Biochemist: A phenylalanine on a helix, flanked by acidic residues, marks this site on a bacterial TfoX N-terminal domain-containing protein. The binder is a nanobody, numbered sequentially rather than by an antibody scheme.

The target is: MTDSSYTDFILEQLEGLGPVRCRAMFGGHGLYADDVFFGIIYNNVLYLKTDGKTVSQYVGQGMRPFQPRPGQTLKNYYEVPTEVLENADRLIEWARKAVAVDDSKK

The starting nanobody is: QVQLVESGGGLVQAGGSLRLSCAASGFTDEIKMMAWFRRAPGKEREFVAAISLRREREFYTDSVKGRFTISRDHAKNTVSLQMNSLRPEDTAVYYCATRVRGSGPFYWGQGTRVTVSA

Computed backbone of the complex, before any changes:
Amino acid sequence: MTDSSYTDFILEQLEGLGPVRCRAMFGGHGLYADDVFFGIIYNNVLYLKTDGKTVSQYVGQGMRPFQPRPGQTLKNYYEVPTEVLENADRLIEWARKAVAVDDSKK
Amino acid sequence: QVQLVESGGGLVQAGGSLRLSCAASGFTDEIKMMAWFRRAPGKEREFVAAISLRREREFYTDSVKGRFTISRDHAKNTVSLQMNSLRPEDTAVYYCATRVRGSGPFYWGQGTRVTVSA
């Protein structure tokens, strides 16, 4: 298990996705399902990988792309809305879409 | 259907302690997790602490770790949040929440107000 209680709580919420591996990063953790990198936890905020098919549901909720520092934006990772975090079925659905993102096409 | 009743909120000076309680009724044999969230004025509801009844594990947000303790109280469907070393930034409405399956939404109580004065 990690040494972050927020990360451990998120992993508990994602149990229905199947095995999720977690790798420490500076300031956070990277999330993998079957060796597919799909999410980032940074400063107690969860971001999920997006593509052109999914990004509108994030933007429509006012979510912003991950910006680990000024001037650097990871445009294909967006903050997960609180409403989704509070419903494990929805969180798993959004995470499954993040795992399915095909990076070779965008 | 699960119903949740919070109690124990109030006004306390910084550095003080409060103990919140949450009693669950209804389909209580199916409860898999009980949690506390809070909403500070003008902010979104945020995770505070949870206890997974299936795995017997406790989770805390980083800002309360070491100060707050979630526990199952004397009753099997009652959970408590012991809040020590309270700070003004802990001022919020605290919500008890429960999940009756391994997935799905939390069911929510009405909340109990905690005010921490300087």

Structural biologist: Every structure and binding effect here is computed, not measured. Initially, the nanobody's Met33, Phe47, Ala50 and Phe59 surround that target residue, Phe9.

Biochemist: How would you classify changing the nanobody's arginine 99 to leucine, serine 103 to glycine and phenylalanine 106 to valine?

Structural biologist: Predicted to reduce affinity. The original CDR3 residues hydrogen-bond to the target's Gln13, Asp89 and Glu86, respectively. The variant has no reliable pose, and no single substitution can be blamed.

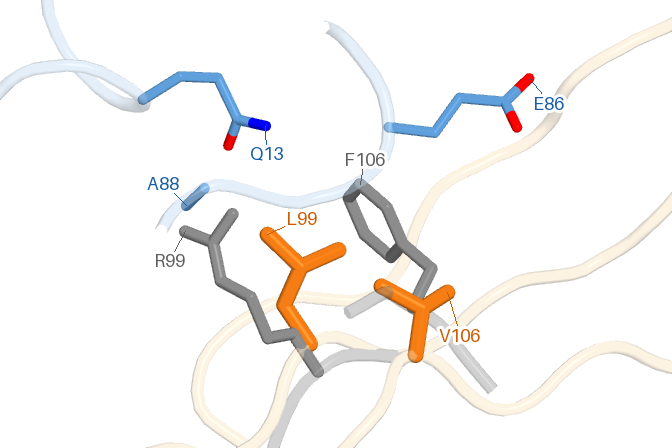
Arginine 99 to leucine and phenylalanine 106 to valine, overlaid on the earlier pose, with old side chains gray, new ones orange and target Gln13, Glu86 and Ala88 blue. The close-ups each come from a single predicted structure, whose polar contacts are dashed; only those that persist from model to model count as bonds in the text.

Biochemist: How do you rate glutamate 58 to leucine?

Structural biologist: Most likely harmful to predicted binding. This CDR2 glutamate has no stable target contact, so the contacts don't explain why the variant cannot be placed confidently.

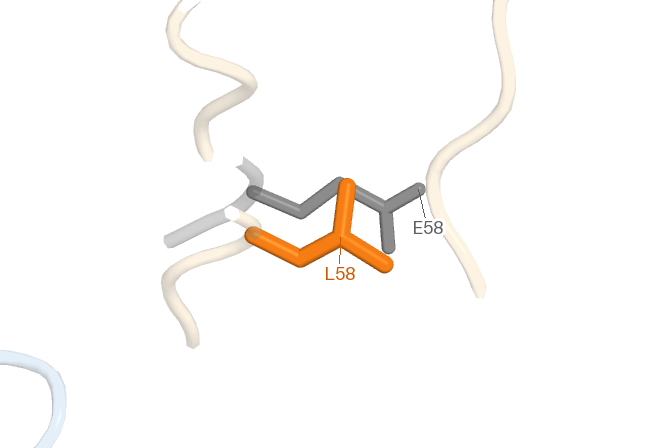
Glutamate 58 to leucine, with no target residue nearby.

Biochemist: With phenylalanine 106 to lysine, is binding tightened or loosened?

Structural biologist: Loosened, by the look of the prediction. Phe106 rests against target Glu86, and their backbones hydrogen-bond. Lysine leaves the pose uncertain, suggesting that an opposite charge cannot replace the ring's fit.

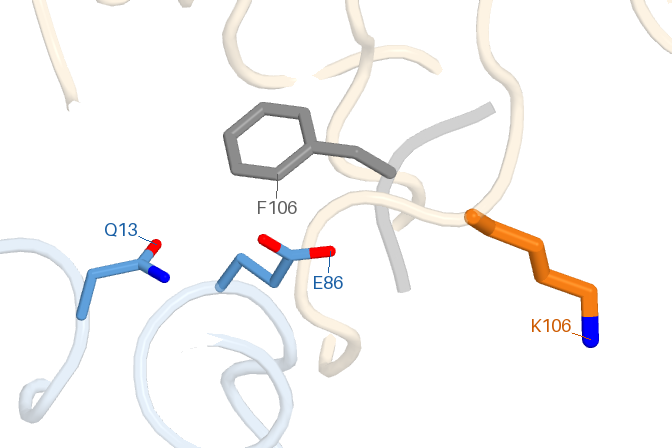
Phenylalanine 106 to lysine, beside target Gln13 and Glu86.

Biochemist: Gain, loss or neutral: arginine 57 to lysine, glutamate 58 to leucine and glycine 102 to threonine?

Structural biologist: A predicted gain, and this replaces the start as the working design. The contacts don't explain it. Arg57's packing against target Met1 and salt bridge to Asp8 disappear, as does binder Gly104's backbone bond to target Asp89. None of the new residues, in CDR2 or CDR3, touches the target steadily. Leu58 is unfavorable alone, but neither companion can be singled out for credit.

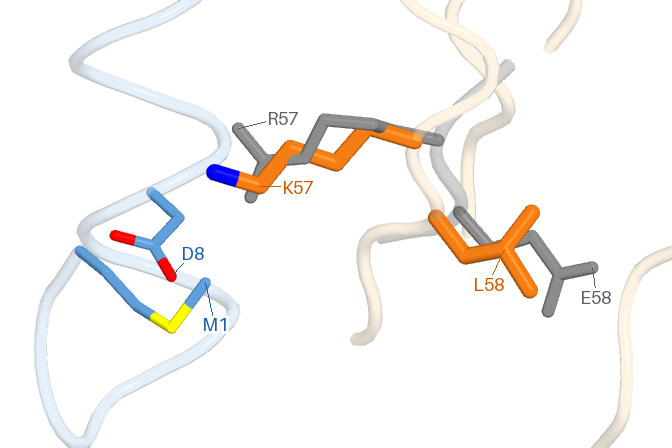
Arginine 57 to lysine and glutamate 58 to leucine, with target Met1 and Asp8.

Biochemist: True or false: glutamate 30 to leucine makes a weaker binder.

Structural biologist: False; predicted binding barely shifts. Neither residue at this CDR1 position engages the target steadily. Binder Phe47 picks up a contact with target Tyr6, but the substitution is not kept.

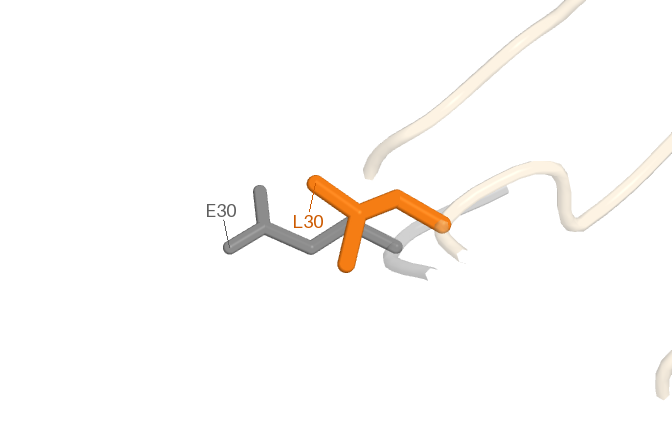
Glutamate 30 to leucine, with no target residue nearby.

Biochemist: Is methionine 33 to arginine likely to reinforce the interaction?

Structural biologist: No, it is predicted to undermine it badly. Met33, in CDR1, lies against target Phe9 and Glu12. Arginine gives no dependable pose, perhaps because burying a charge beside that ring costs more than the nearby acid repays.

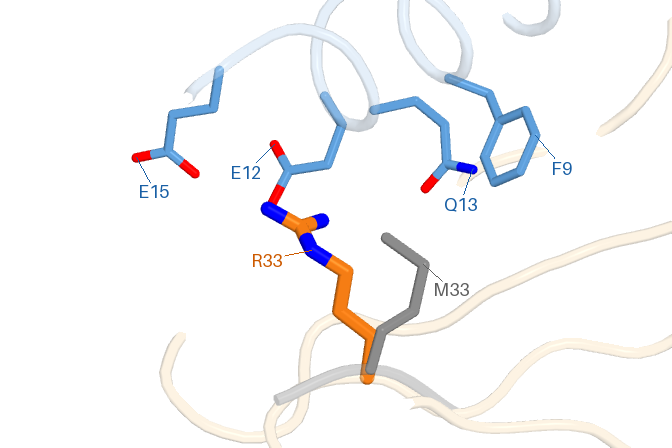
Methionine 33 to arginine, overlaid on the earlier pose, with target Phe9, Glu12, Gln13 and Glu15.

Biochemist: Classify the next round: arginine 54 to serine, arginine 55 to aspartate and serine 103 to glutamate.

Structural biologist: Strongly affinity-reducing, as modelled. Both CDR2 arginines form salt bridges with target Glu15, Arg55 also pairs with Glu12, and Ser103 grazes target Asp89. No clear pose emerges. Trading positive charges for negative ones plausibly repels this acidic surface.

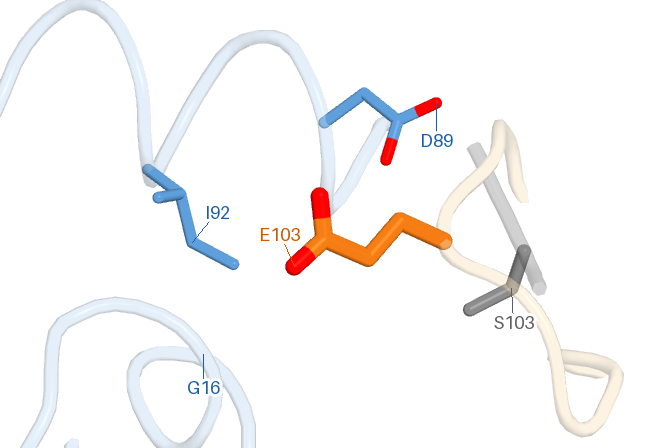
Serine 103 to glutamate, near target Gly16, Asp89 and Ile92.

Biochemist: How does glycine 104 to histidine rate?

Structural biologist: Very harmful, the prediction suggests. This CDR3 glycine bonds backbone to backbone with target Ala88. Histidine leaves the pose unresolved, possibly because a side chain hinders that close approach.

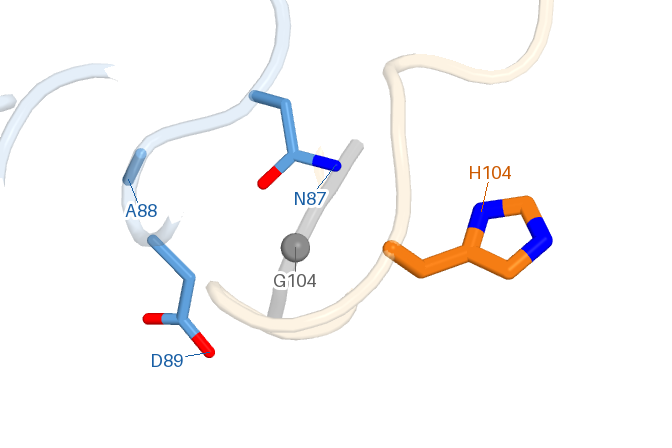
Glycine 104 to histidine, beside target Asn87, Ala88 and Asp89.

Biochemist: Does serine 52 to arginine tighten or loosen binding?

Structural biologist: It tightens it in the model, and joins the working design. In CDR2, serine's hydrogen bond to target Glu12 becomes a salt bridge with added packing, and binder Gly104 regains its bond to target Asp89. The binder's Arg54 and Arg55 lose their salt bridges, so one well-placed charge may be worth more than several others.

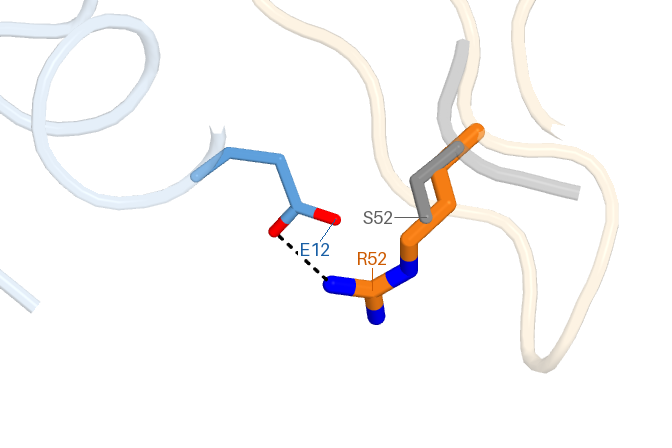
Serine 52 to arginine, beside target Glu12.

Biochemist: Would you label serine 103 to lysine a gain, a loss or neutral?

Structural biologist: A computed loss. Serine hydrogen-bonds to target Asp89, whereas lysine lies against Asp89 and Ile92 without forming a salt bridge. Binder Gly104 also loses its bond to Asp89. The new packing apparently cannot repay those bonds.

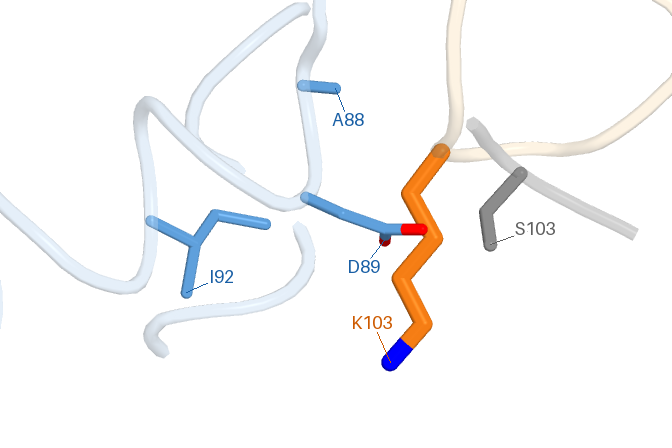
Serine 103 to lysine, with target Ala88, Asp89 and Ile92.

Biochemist: True or false: alanine 50 to methionine, arginine 99 to lysine and phenylalanine 106 to tyrosine together weaken binding.

Structural biologist: True, it is predicted to become much weaker. In the working design, Ala50 touches target Phe9, Arg99 hydrogen-bonds to Gln13, and Phe106 meets Phe9, Gln13 and Glu86. Extra bulk might crowd Phe9, but the pose is unreliable and the three effects are inseparable.

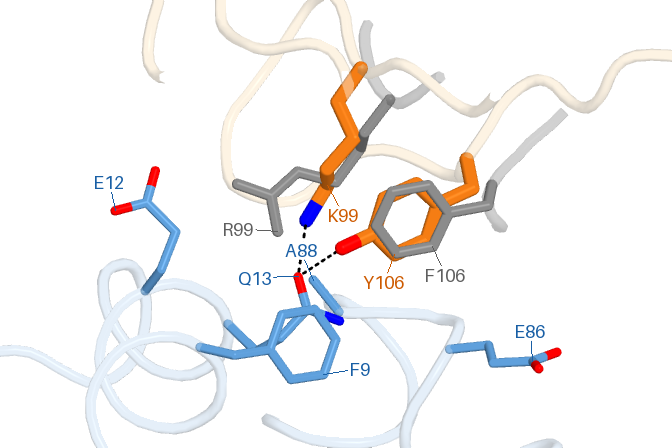
Phenylalanine 106 to tyrosine and arginine 99 to lysine, with target Phe9, Gln13 and Glu86.

Biochemist: Is the interaction likely to be reinforced by phenylalanine 106 to histidine?

Structural biologist: No, it is expected to suffer greatly, and no trustworthy pose remains. A smaller, more polar ring probably cannot reproduce phenylalanine's packing against target Phe9, Gln13 and Glu86.

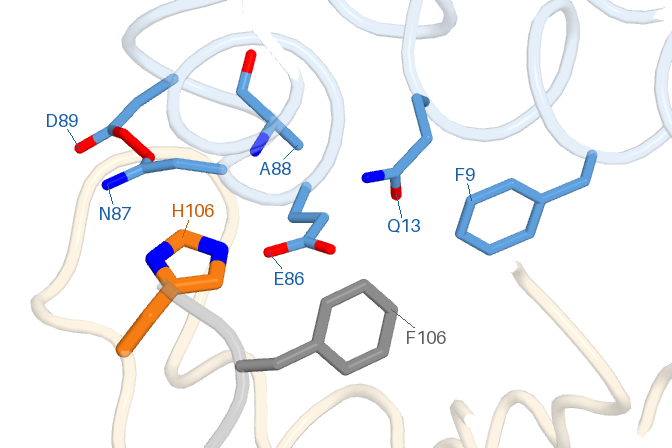
Phenylalanine 106 to histidine, with target Phe9, Gln13 and Glu86 through Asp89.

Biochemist: How would you classify glycine 104 to serine?

Structural biologist: Affinity-reducing, by prediction. Serine still hydrogen-bonds to target Asp89 and adds packing there, while binder Phe37 reaches target Phe9. However, the binder's Ser103 loses its bond to Asp89, and its Phe106 loses the backbone bond to target Glu86. Even a small side chain seems to unsettle this loop.

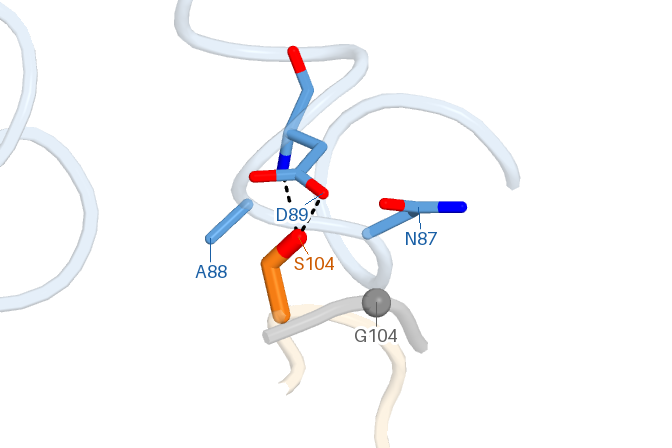
Glycine 104 to serine, beside target Asn87, Ala88 and Asp89.

Biochemist: What is your rating for aspartate 29 to phenylalanine?

Structural biologist: Highly beneficial, according to the prediction, and it enters the working design. The contacts offer no explanation: neither residue at this CDR1 position holds onto the target, and binder Ser103 loses its hydrogen bond to target Asp89.

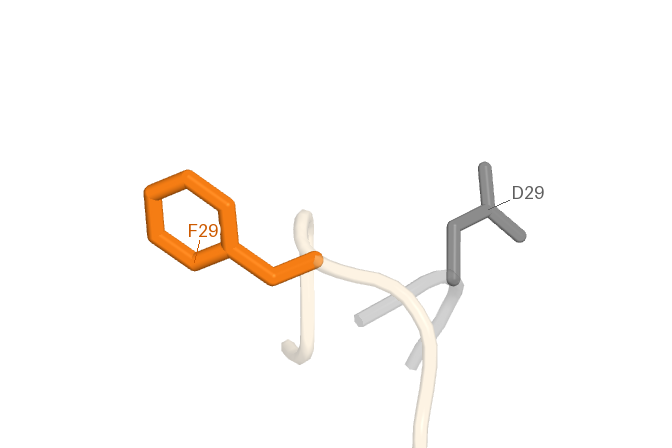
Aspartate 29 to phenylalanine, with the old binder overlaid on the new pose and no target residue nearby.

Biochemist: With phenylalanine 59 to proline, glycine 104 to arginine and phenylalanine 106 to serine, is binding tighter or looser?

Structural biologist: Far looser in the model, and the pose shifts. Proline gives up Phe59's packing against target Asp8, Phe9 and Glu12, while Ser106 has only a hydrogen bond to target Glu86's backbone. The working design's Lys57 by now pairs with target Asp8, and its Tyr60 backbone bonds to target Ser5 and Tyr6; these links vanish too. Arg104 forms a salt bridge with target Asp89, and framework Phe37 and Phe47 find new contacts, apparently without compensating.

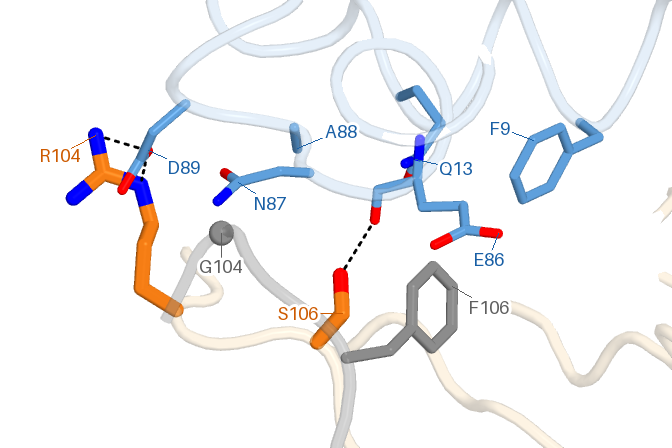
Phenylalanine 106 to serine and glycine 104 to arginine, with target Phe9, Gln13 and Glu86 through Asp89.

Biochemist: Gain, loss or neutral for a round combining arginine 52 to lysine, serine 103 to aspartate and phenylalanine 106 to methionine?

Structural biologist: A large predicted loss, with no convincing pose. It replaces the arginine paired with target Glu12, puts an acid near target Asp89 and removes a ring from beside target Phe9. Any of these could contribute.

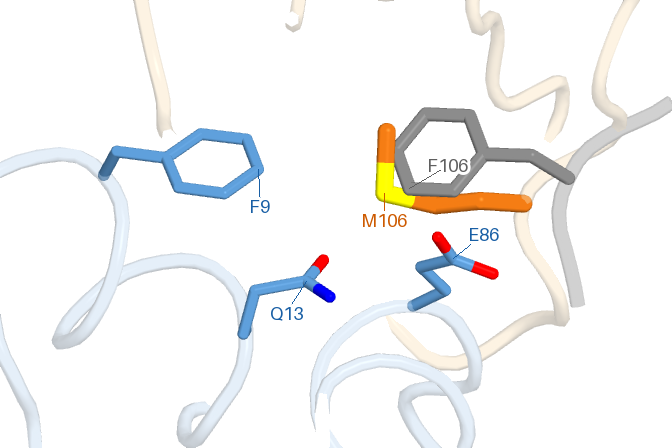
Phenylalanine 106 to methionine, with target Phe9, Gln13 and Glu86.

Biochemist: Which design comes out best?

Structural biologist: The one carrying Phe29, Arg52, Lys57, Leu58 and Thr102. Its interface is confidently modelled, and it is predicted to bind far better than the start.

Its sequence is: QVQLVESGGGLVQAGGSLRLSCAASGFTFEIKMMAWFRRAPGKEREFVAAIRLRREKLFYTDSVKGRFTISRDHAKNTVSLQMNSLRPEDTAVYYCATRVRTSGPFYWGQGTRVTVSA

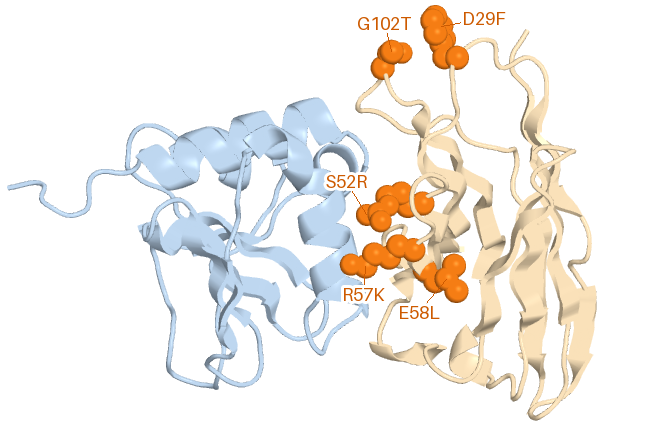
The final complex, with the target pale blue, the binder pale orange and side chains that differ from the start as orange spheres.

Biochemist: So what does this target want from a binder?

Structural biologist: The predictions favor nonpolar side chains around target Phe9, supplied by Met33, Phe47, Ala50, Phe59 and Phe106. Around them, positive residues meet the target's acids: Arg52 with Glu12, Lys57 with Asp8, Lys32 with Glu15 and Arg45 with Glu86. In CDR3, they favor a small Ser103, with Gly104 and Phe106 bonding through their backbones to the target's Glu86 to Asp89 stretch. They also favor binder Phe29, for unclear reasons.

On the binder, they argue against arginine at 33, a side chain at 104, polar replacements for Phe106 and, less certainly, acids facing the target's acids. Positive charge appears to help only where it fits without disturbing the packing or backbone bonds.